The target is aspartate kinase from Pseudomonadota: MAGAAGRRLSGETDLVTLIAAMRPVLHAARYRFETGHAAPPDAFAIIHEDEATTIIAPAPDGNWARISLSVHSSLSAVGLSAAIAKALADRGISANIVAGYYHDHIFVQWDKRHEAMSALHILSETKS

We start from a 64-residue minibinder: MILHYEAEDMYATVFKENGKWYVKIREKDKKESYYTKFKSLKKAKEYVERLYQGQFKLIKKEEV

The predicted pose of the binder on its target:
Amino acid sequence: MAGAAGRRLSGETDLVTLIAAMRPVLHAARYRFETGHAAPPDAFAIIHEDEATTIIAPAPDGNWARISLSVHSSLSAVGLSAAIAKALADRGISANIVAGYYHDHIFVQWDKRHEAMSALHILSETKS
Amino acid sequence: MILHYEAEDMYATVFKENGKWYVKIREKDKKESYYTKFKSLKKAKEYVERLYQGQFKLIKKEEV
């Protein structure tokens, strides 16, 4: 039975692979979340909500840092966002996760950016 | 060996201690440092390159 058709199945193997390969990148720019404004040409994200439009854009006096995951995860991947959010929450770090078509992006408070990068590195090492 | 990196407002130092590699990050005008442990020098250097999209530049290499 141990060696028979008892191969590891897709979900947990895919998640472990995604976590190990995520390779977070900390961007140098500061960001701001705003609402009700015209989107600047360099807006990172524009989200139309029933109340108004949310704009995430670079801003010199912004209080958010952007961490992008280098891995190209499927939009149908399960568990990656949960693992990231838990790892950051365990350190008291609020995480705002934006799923792009190619990559996930995590916004954390600027003064937490290095602690967040360290936490994500530790997560990638512990799921190997 | 100790590798010293500098960006505009930050220092990063890569060093080995007790068989493990570390990256130490410090803002130039602050006392607090953040330490992250790595299994290899290669991984530590790759981590520094992902900080600020590669803005850290190697400024000094110390041999031990």

The site has two parts: a target helix carrying R113, H114, M117, S118 and H121, and a neighboring stretch from R23 to A28 that includes a short strand. The binder lays its sheet against the helix, while its own helix reaches across to the strand. Every structure and outcome here is inferred from computer predictions, and none is measured.

## Candidate 1: Y47->F

The binder's Y47 rests on target M117 and H121 and hydrogen-bonds to the S118 backbone. Y47->F is worth a look, because it improves predicted binding. Phenylalanine keeps the packing without the bond, so the ring seems to be what counts. This becomes the current lead.

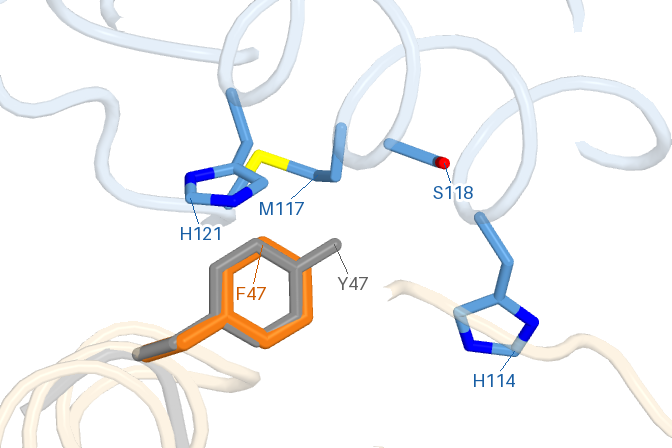
Y47->F, with the old side chain gray, the new one orange, and target H114, M117, S118 and H121 blue. In every panel, a dashed line is a polar contact in that particular model; the description keeps to bonds found in a majority of the models.

## Candidate 2: R50->I and Y52->M

Binder R50 lies along target R23 to V25, bonding to the P24 and L26 backbones, while Y52 touches target L26, A28, R113 and H114. Carrying both substitutions, the binder is predicted to be weaker than the current lead. I50 only grazes R23 and M52 keeps just L26, so either loss could be responsible.

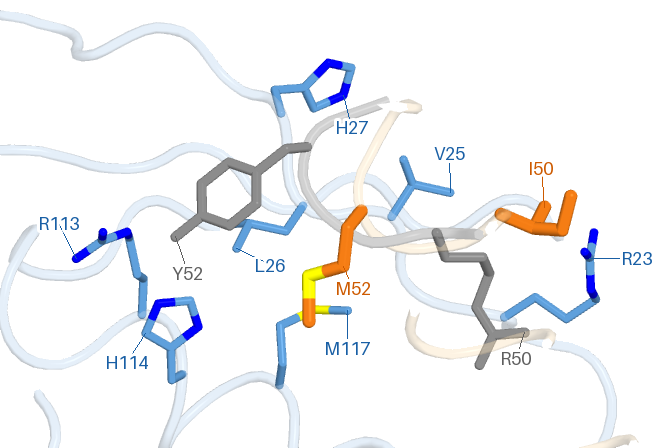
R50->I and Y52->M near target R23, L26, R113 and H114.

## Candidate 3: Y34->I

On the binder's sheet, Y34 leans against target H114. The Y34->I variant is predicted to show stronger binding than the current lead. Isoleucine touches the same histidine, and its branched shape may suit a strand better. We carry it forward with F47.

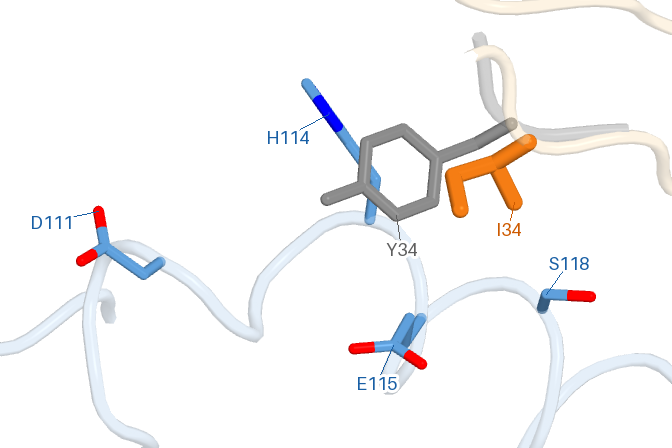
Y34->I near target H114, E115 and S118.

## Candidate 4: E27->N and R50->W

Binder E27 forms a salt bridge with target R113, and R50 lines the target strand. Given these substitutions, we would expect greatly diminished binding. The binder finds no reliable placement, perhaps because of lost charge, added bulk or both.

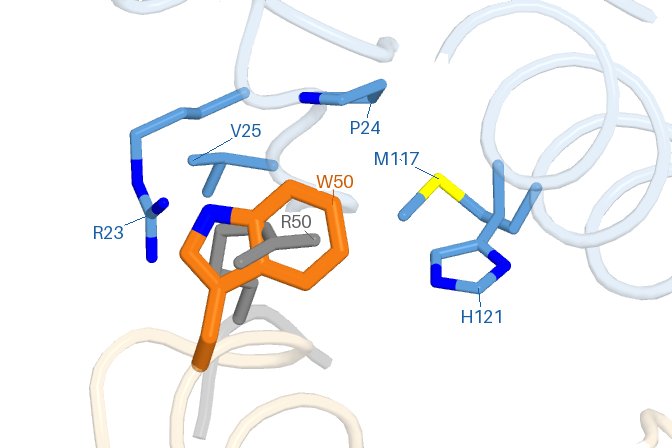
R50->W near target R23, P24 and V25.

## Candidate 5: I25->V

The binder's I25 sits against target H114. After I25->V, the binder is predicted to hold on about as tightly as the current lead. The shorter valine still reaches H114, and the current lead keeps isoleucine.

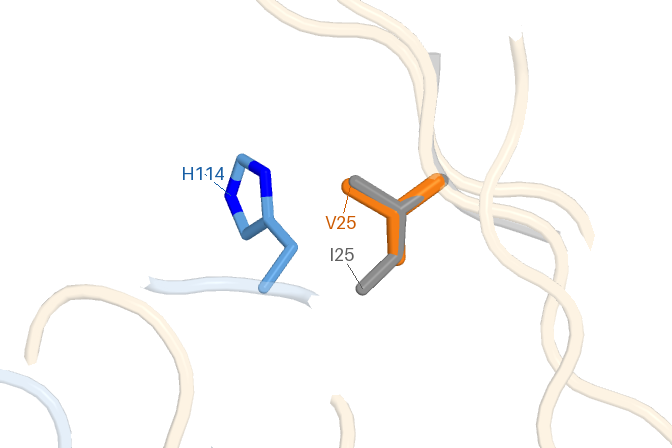
Binder I25->V beside target H114.

## Candidate 6: Y52->L

Binder Y52 spans the site, touching target L26 and A28 and hydrogen-bonding to R113 and H114. Y52->L is worth a look, because it sharply impairs predicted binding. No dependable pose emerges, plausibly because leucine lacks the ring's reach and its hydroxyl.

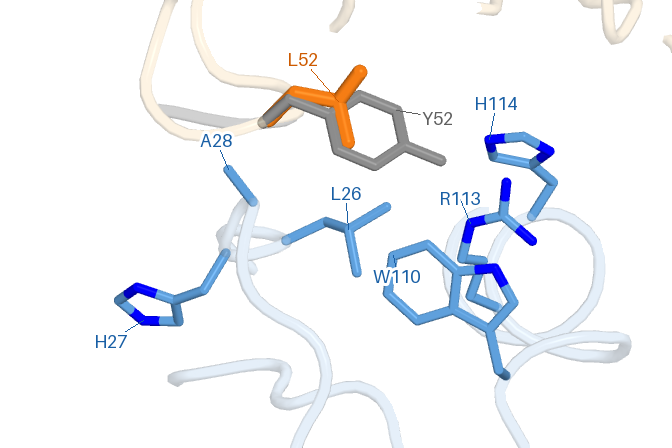
Y52->L laid onto the earlier pose, near target L26, R113 and H114.

## Candidate 7: I34->Y and Q53->G

Binder I34 touches target H114, while Q53 meets target L26, H27 and A28. With this pair, the binder is expected to be weaker than the current lead. Y34 contacts H114 and E115, but G53 hardly reaches L26. Undoing an earlier gain and deleting a side chain may both contribute.

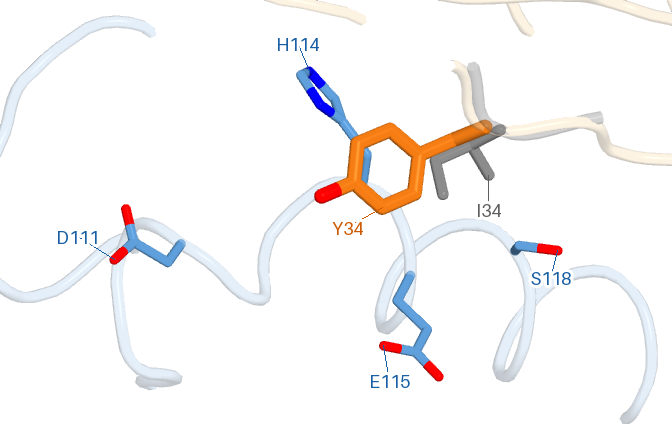
I34->Y near target H114 and E115.

## Candidate 8: R50->K

Back to binder R50, with its hydrogen bond to the target's P24 backbone. The R50->K variant is predicted to show far weaker binding than the current lead. Its placement is uncertain, suggesting that positive charge alone cannot stand in for arginine.

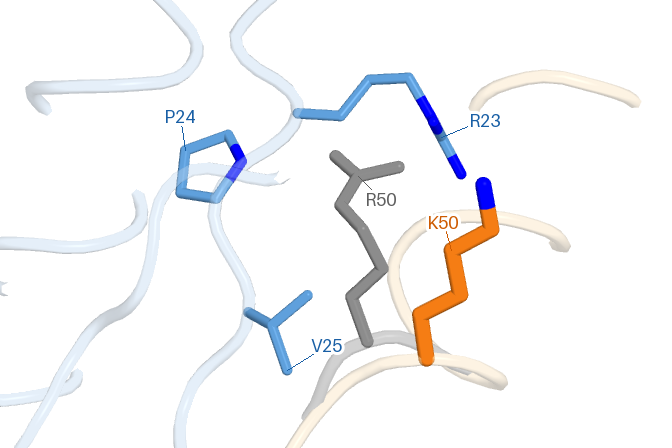
R50->K laid onto the earlier pose, near target R23, P24 and V25.

## Candidate 9: R50->M

Now methionine replaces that same arginine along target R23 to V25. Given R50->M, we would expect diminished binding. M50 keeps R23, V25 and the L26 backbone bond but lets go of P24, which may be costly when nothing compensates.

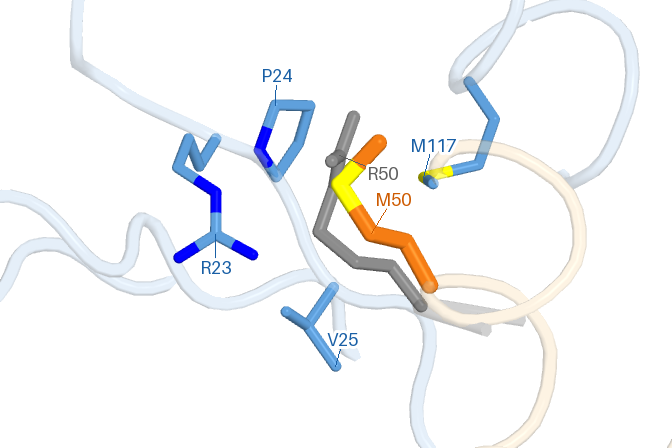
R50->M near target R23, P24 and V25.

## Candidate 10: T36->M and L51->K

Binder T36 hydrogen-bonds to target S118, and L51 nestles against target L26 and M117. After these substitutions, the modelled hold is much looser than the current lead's. M36 loses the hydrogen bond, and K51 moves to target R23, perhaps because its charge suits the greasy patch poorly.

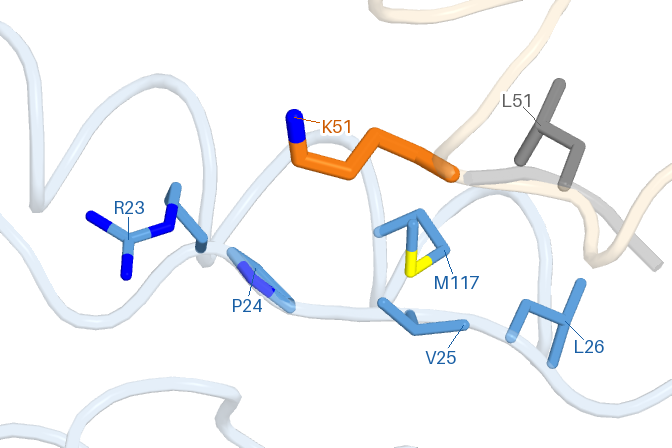
L51->K near target R23, L26 and M117.

## Candidate 11: E27->L and F47->L

Binder E27 pairs with target R113, and F47 covers target M117 and H121. This pair deserves a look, because it severely impairs predicted binding. There is no trustworthy pose, and we cannot separate the missing charge from the missing ring.

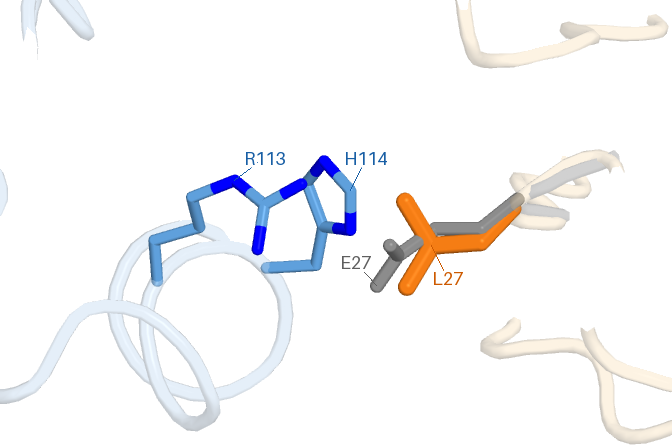
E27->L laid onto the earlier pose, near target R113 and H114.

## Candidate 12: R50->L and Q55->V

Binder R50 runs along the target strand, whereas Q55 only brushes target A28. Carrying both substitutions, the binder is predicted to be stronger than the current lead. Neither new side chain touches much, but other contacts rearrange. Binder E46 forms a salt bridge with target R23, E27 hydrogen-bonds to target H114, and L51 bonds to the target's L26 backbone while giving up its packing on L26 and M117. That rearrangement may explain the gain, though neither substitution can take sole credit. Both join the current lead.

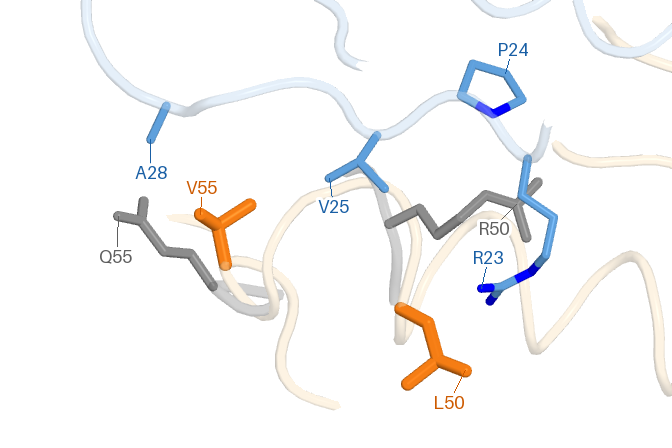
R50->L and Q55->V near target R23, P24, V25 and A28.

## Candidate 13: M10->D and L50->R

Binder M10 lies against target H114, and L50 skims target R23. This variant is expected to show far weaker binding than the current lead. Arginine regains its strand contacts, but binder D10, E27 and I34 all lose H114, which likely outweighs that recovery.

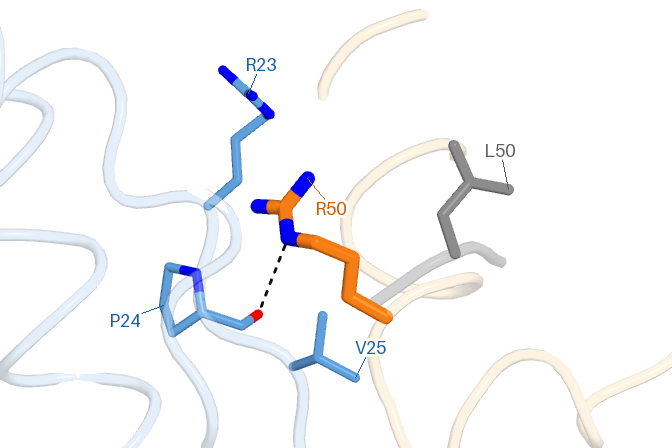
L50->R near target R23, P24 and V25.

## Candidate 14: I25->V and L50->R

Binder I25 meets target H114, while L50 scarcely reaches target R23. Given both substitutions, we would expect greatly diminished binding. The valine still touches H114 and arginine returns to the strand, but binder M10 and E27 leave the histidine, a possible cause.

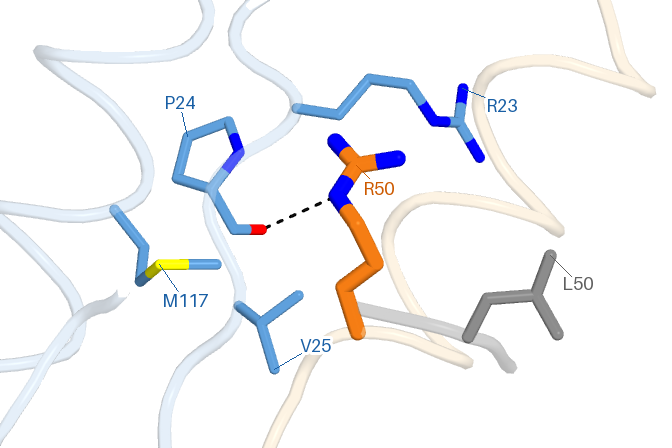
L50->R near target R23, P24, V25 and M117.

## Candidate 15: M10->D and I25->V

Binder M10 and I25 both press on target H114. After these substitutions, the predicted hold is looser than the current lead's. The pose shifts: valine keeps H114, D10 only grazes target R113, and the E27 and T36 hydrogen bonds to target H114 and S118 disappear. Aspartate may be too short and polar to replace methionine.

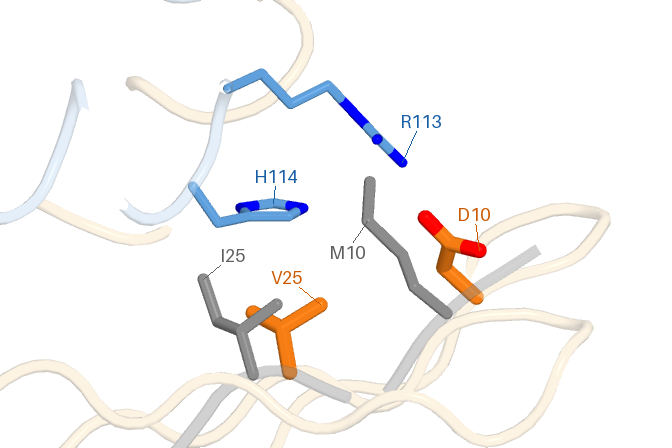
M10->D and I25->V near target R113 and H114.

## Candidate 16: I25->V and V55->Q

Binder I25 contacts target H114, and V55 brushes target A28. The pair is worth a look, because it impairs predicted binding. Both replacements keep those contacts, yet binder E27 again parts from H114, which may account for the drop.

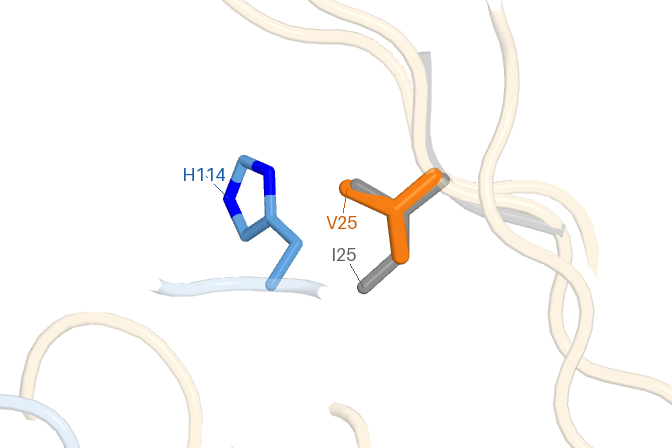
Binder I25->V beside target H114.

## Candidate 17: I25->V

Now we shorten binder I25 alone, beside target H114, with L50 and V55 in place. Carrying I25->V, the binder is predicted to be far weaker than the current lead. Valine still reaches H114, but binder E27 no longer does. The same substitution is neutral in candidate 5, so the rearranged interface apparently depends more on isoleucine.

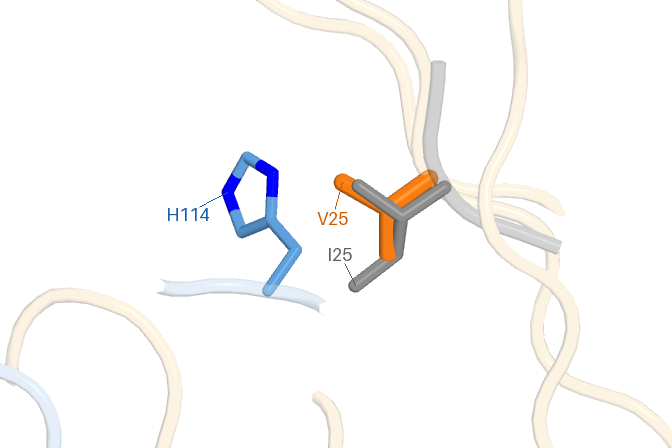
Binder I25->V next to target H114.

## Candidate 18: T36->M

Binder T36 hydrogen-bonds to target S118 and touches H121. The T36->M variant is predicted to show weaker binding than the current lead. Methionine keeps only the S118 packing, suggesting that a small, hydroxyl-bearing side chain fits better here.

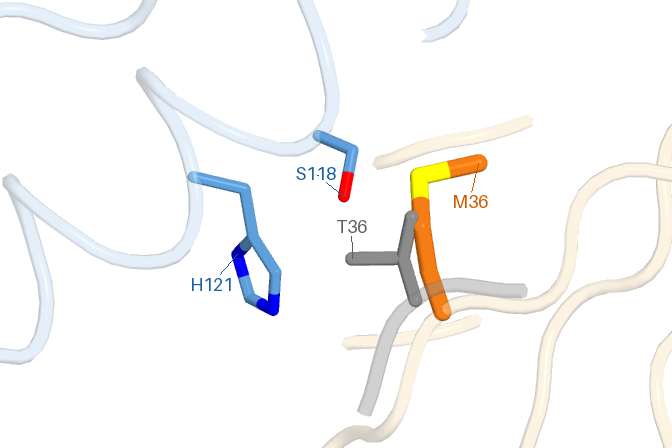
T36->M near target S118 and H121.

## Candidate 19: Y35->V and V55->Q

Binder Y35 and V55 make only glancing contact with target S118 and A28, respectively. Given these substitutions, we would expect diminished binding. The replacements are just as peripheral, but binder E27 loses target H114 and E46 loses its salt bridge to target R23, so the effect looks indirect.

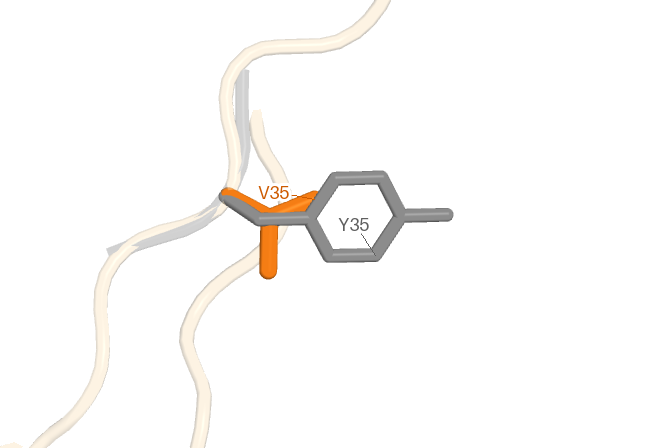
Y35->V, with no target residue close enough to draw.

## What this target wants

The best design overall is candidate 12: MILHYEAEDMYATVFKENGKWYVKIREKDKKESIYTKFKSLKKAKEFVELLYQGVFKLIKKEEV

It carries Y47->F, Y34->I, R50->L and Q55->V, and is predicted to bind far better than the start, with a confidently modelled interface.

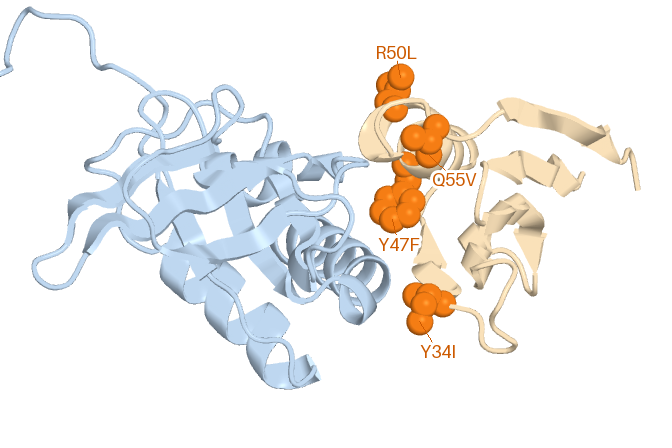
The final complex, with the target pale blue, the binder pale orange and the changed side chains as orange spheres.

The predictions favor surrounding target H114 with the binder's hydrophobic M10, I25 and I34, plus an acidic E27 that bonds to both H114 and R113. Further along that helix, they favor a small hydroxyl at binder position 36 for target S118, and phenylalanine at 47 for target M117 and H121. The binder's aromatic Y52 links the two parts of the site, while its acidic E46, L51 backbone and polar Q53 engage target R23, L26 and H27.

The predictions disfavor aliphatic replacements for binder Y52, methionine at 36 and, in the final setting, valine at 25. Aspartate at 10, lysine at 51 and uncharged residues at 27 are suspect, though seen only in pairs. Position 50 depends on context: lysine and methionine fare worse than arginine, while leucine is favored in the company of V55.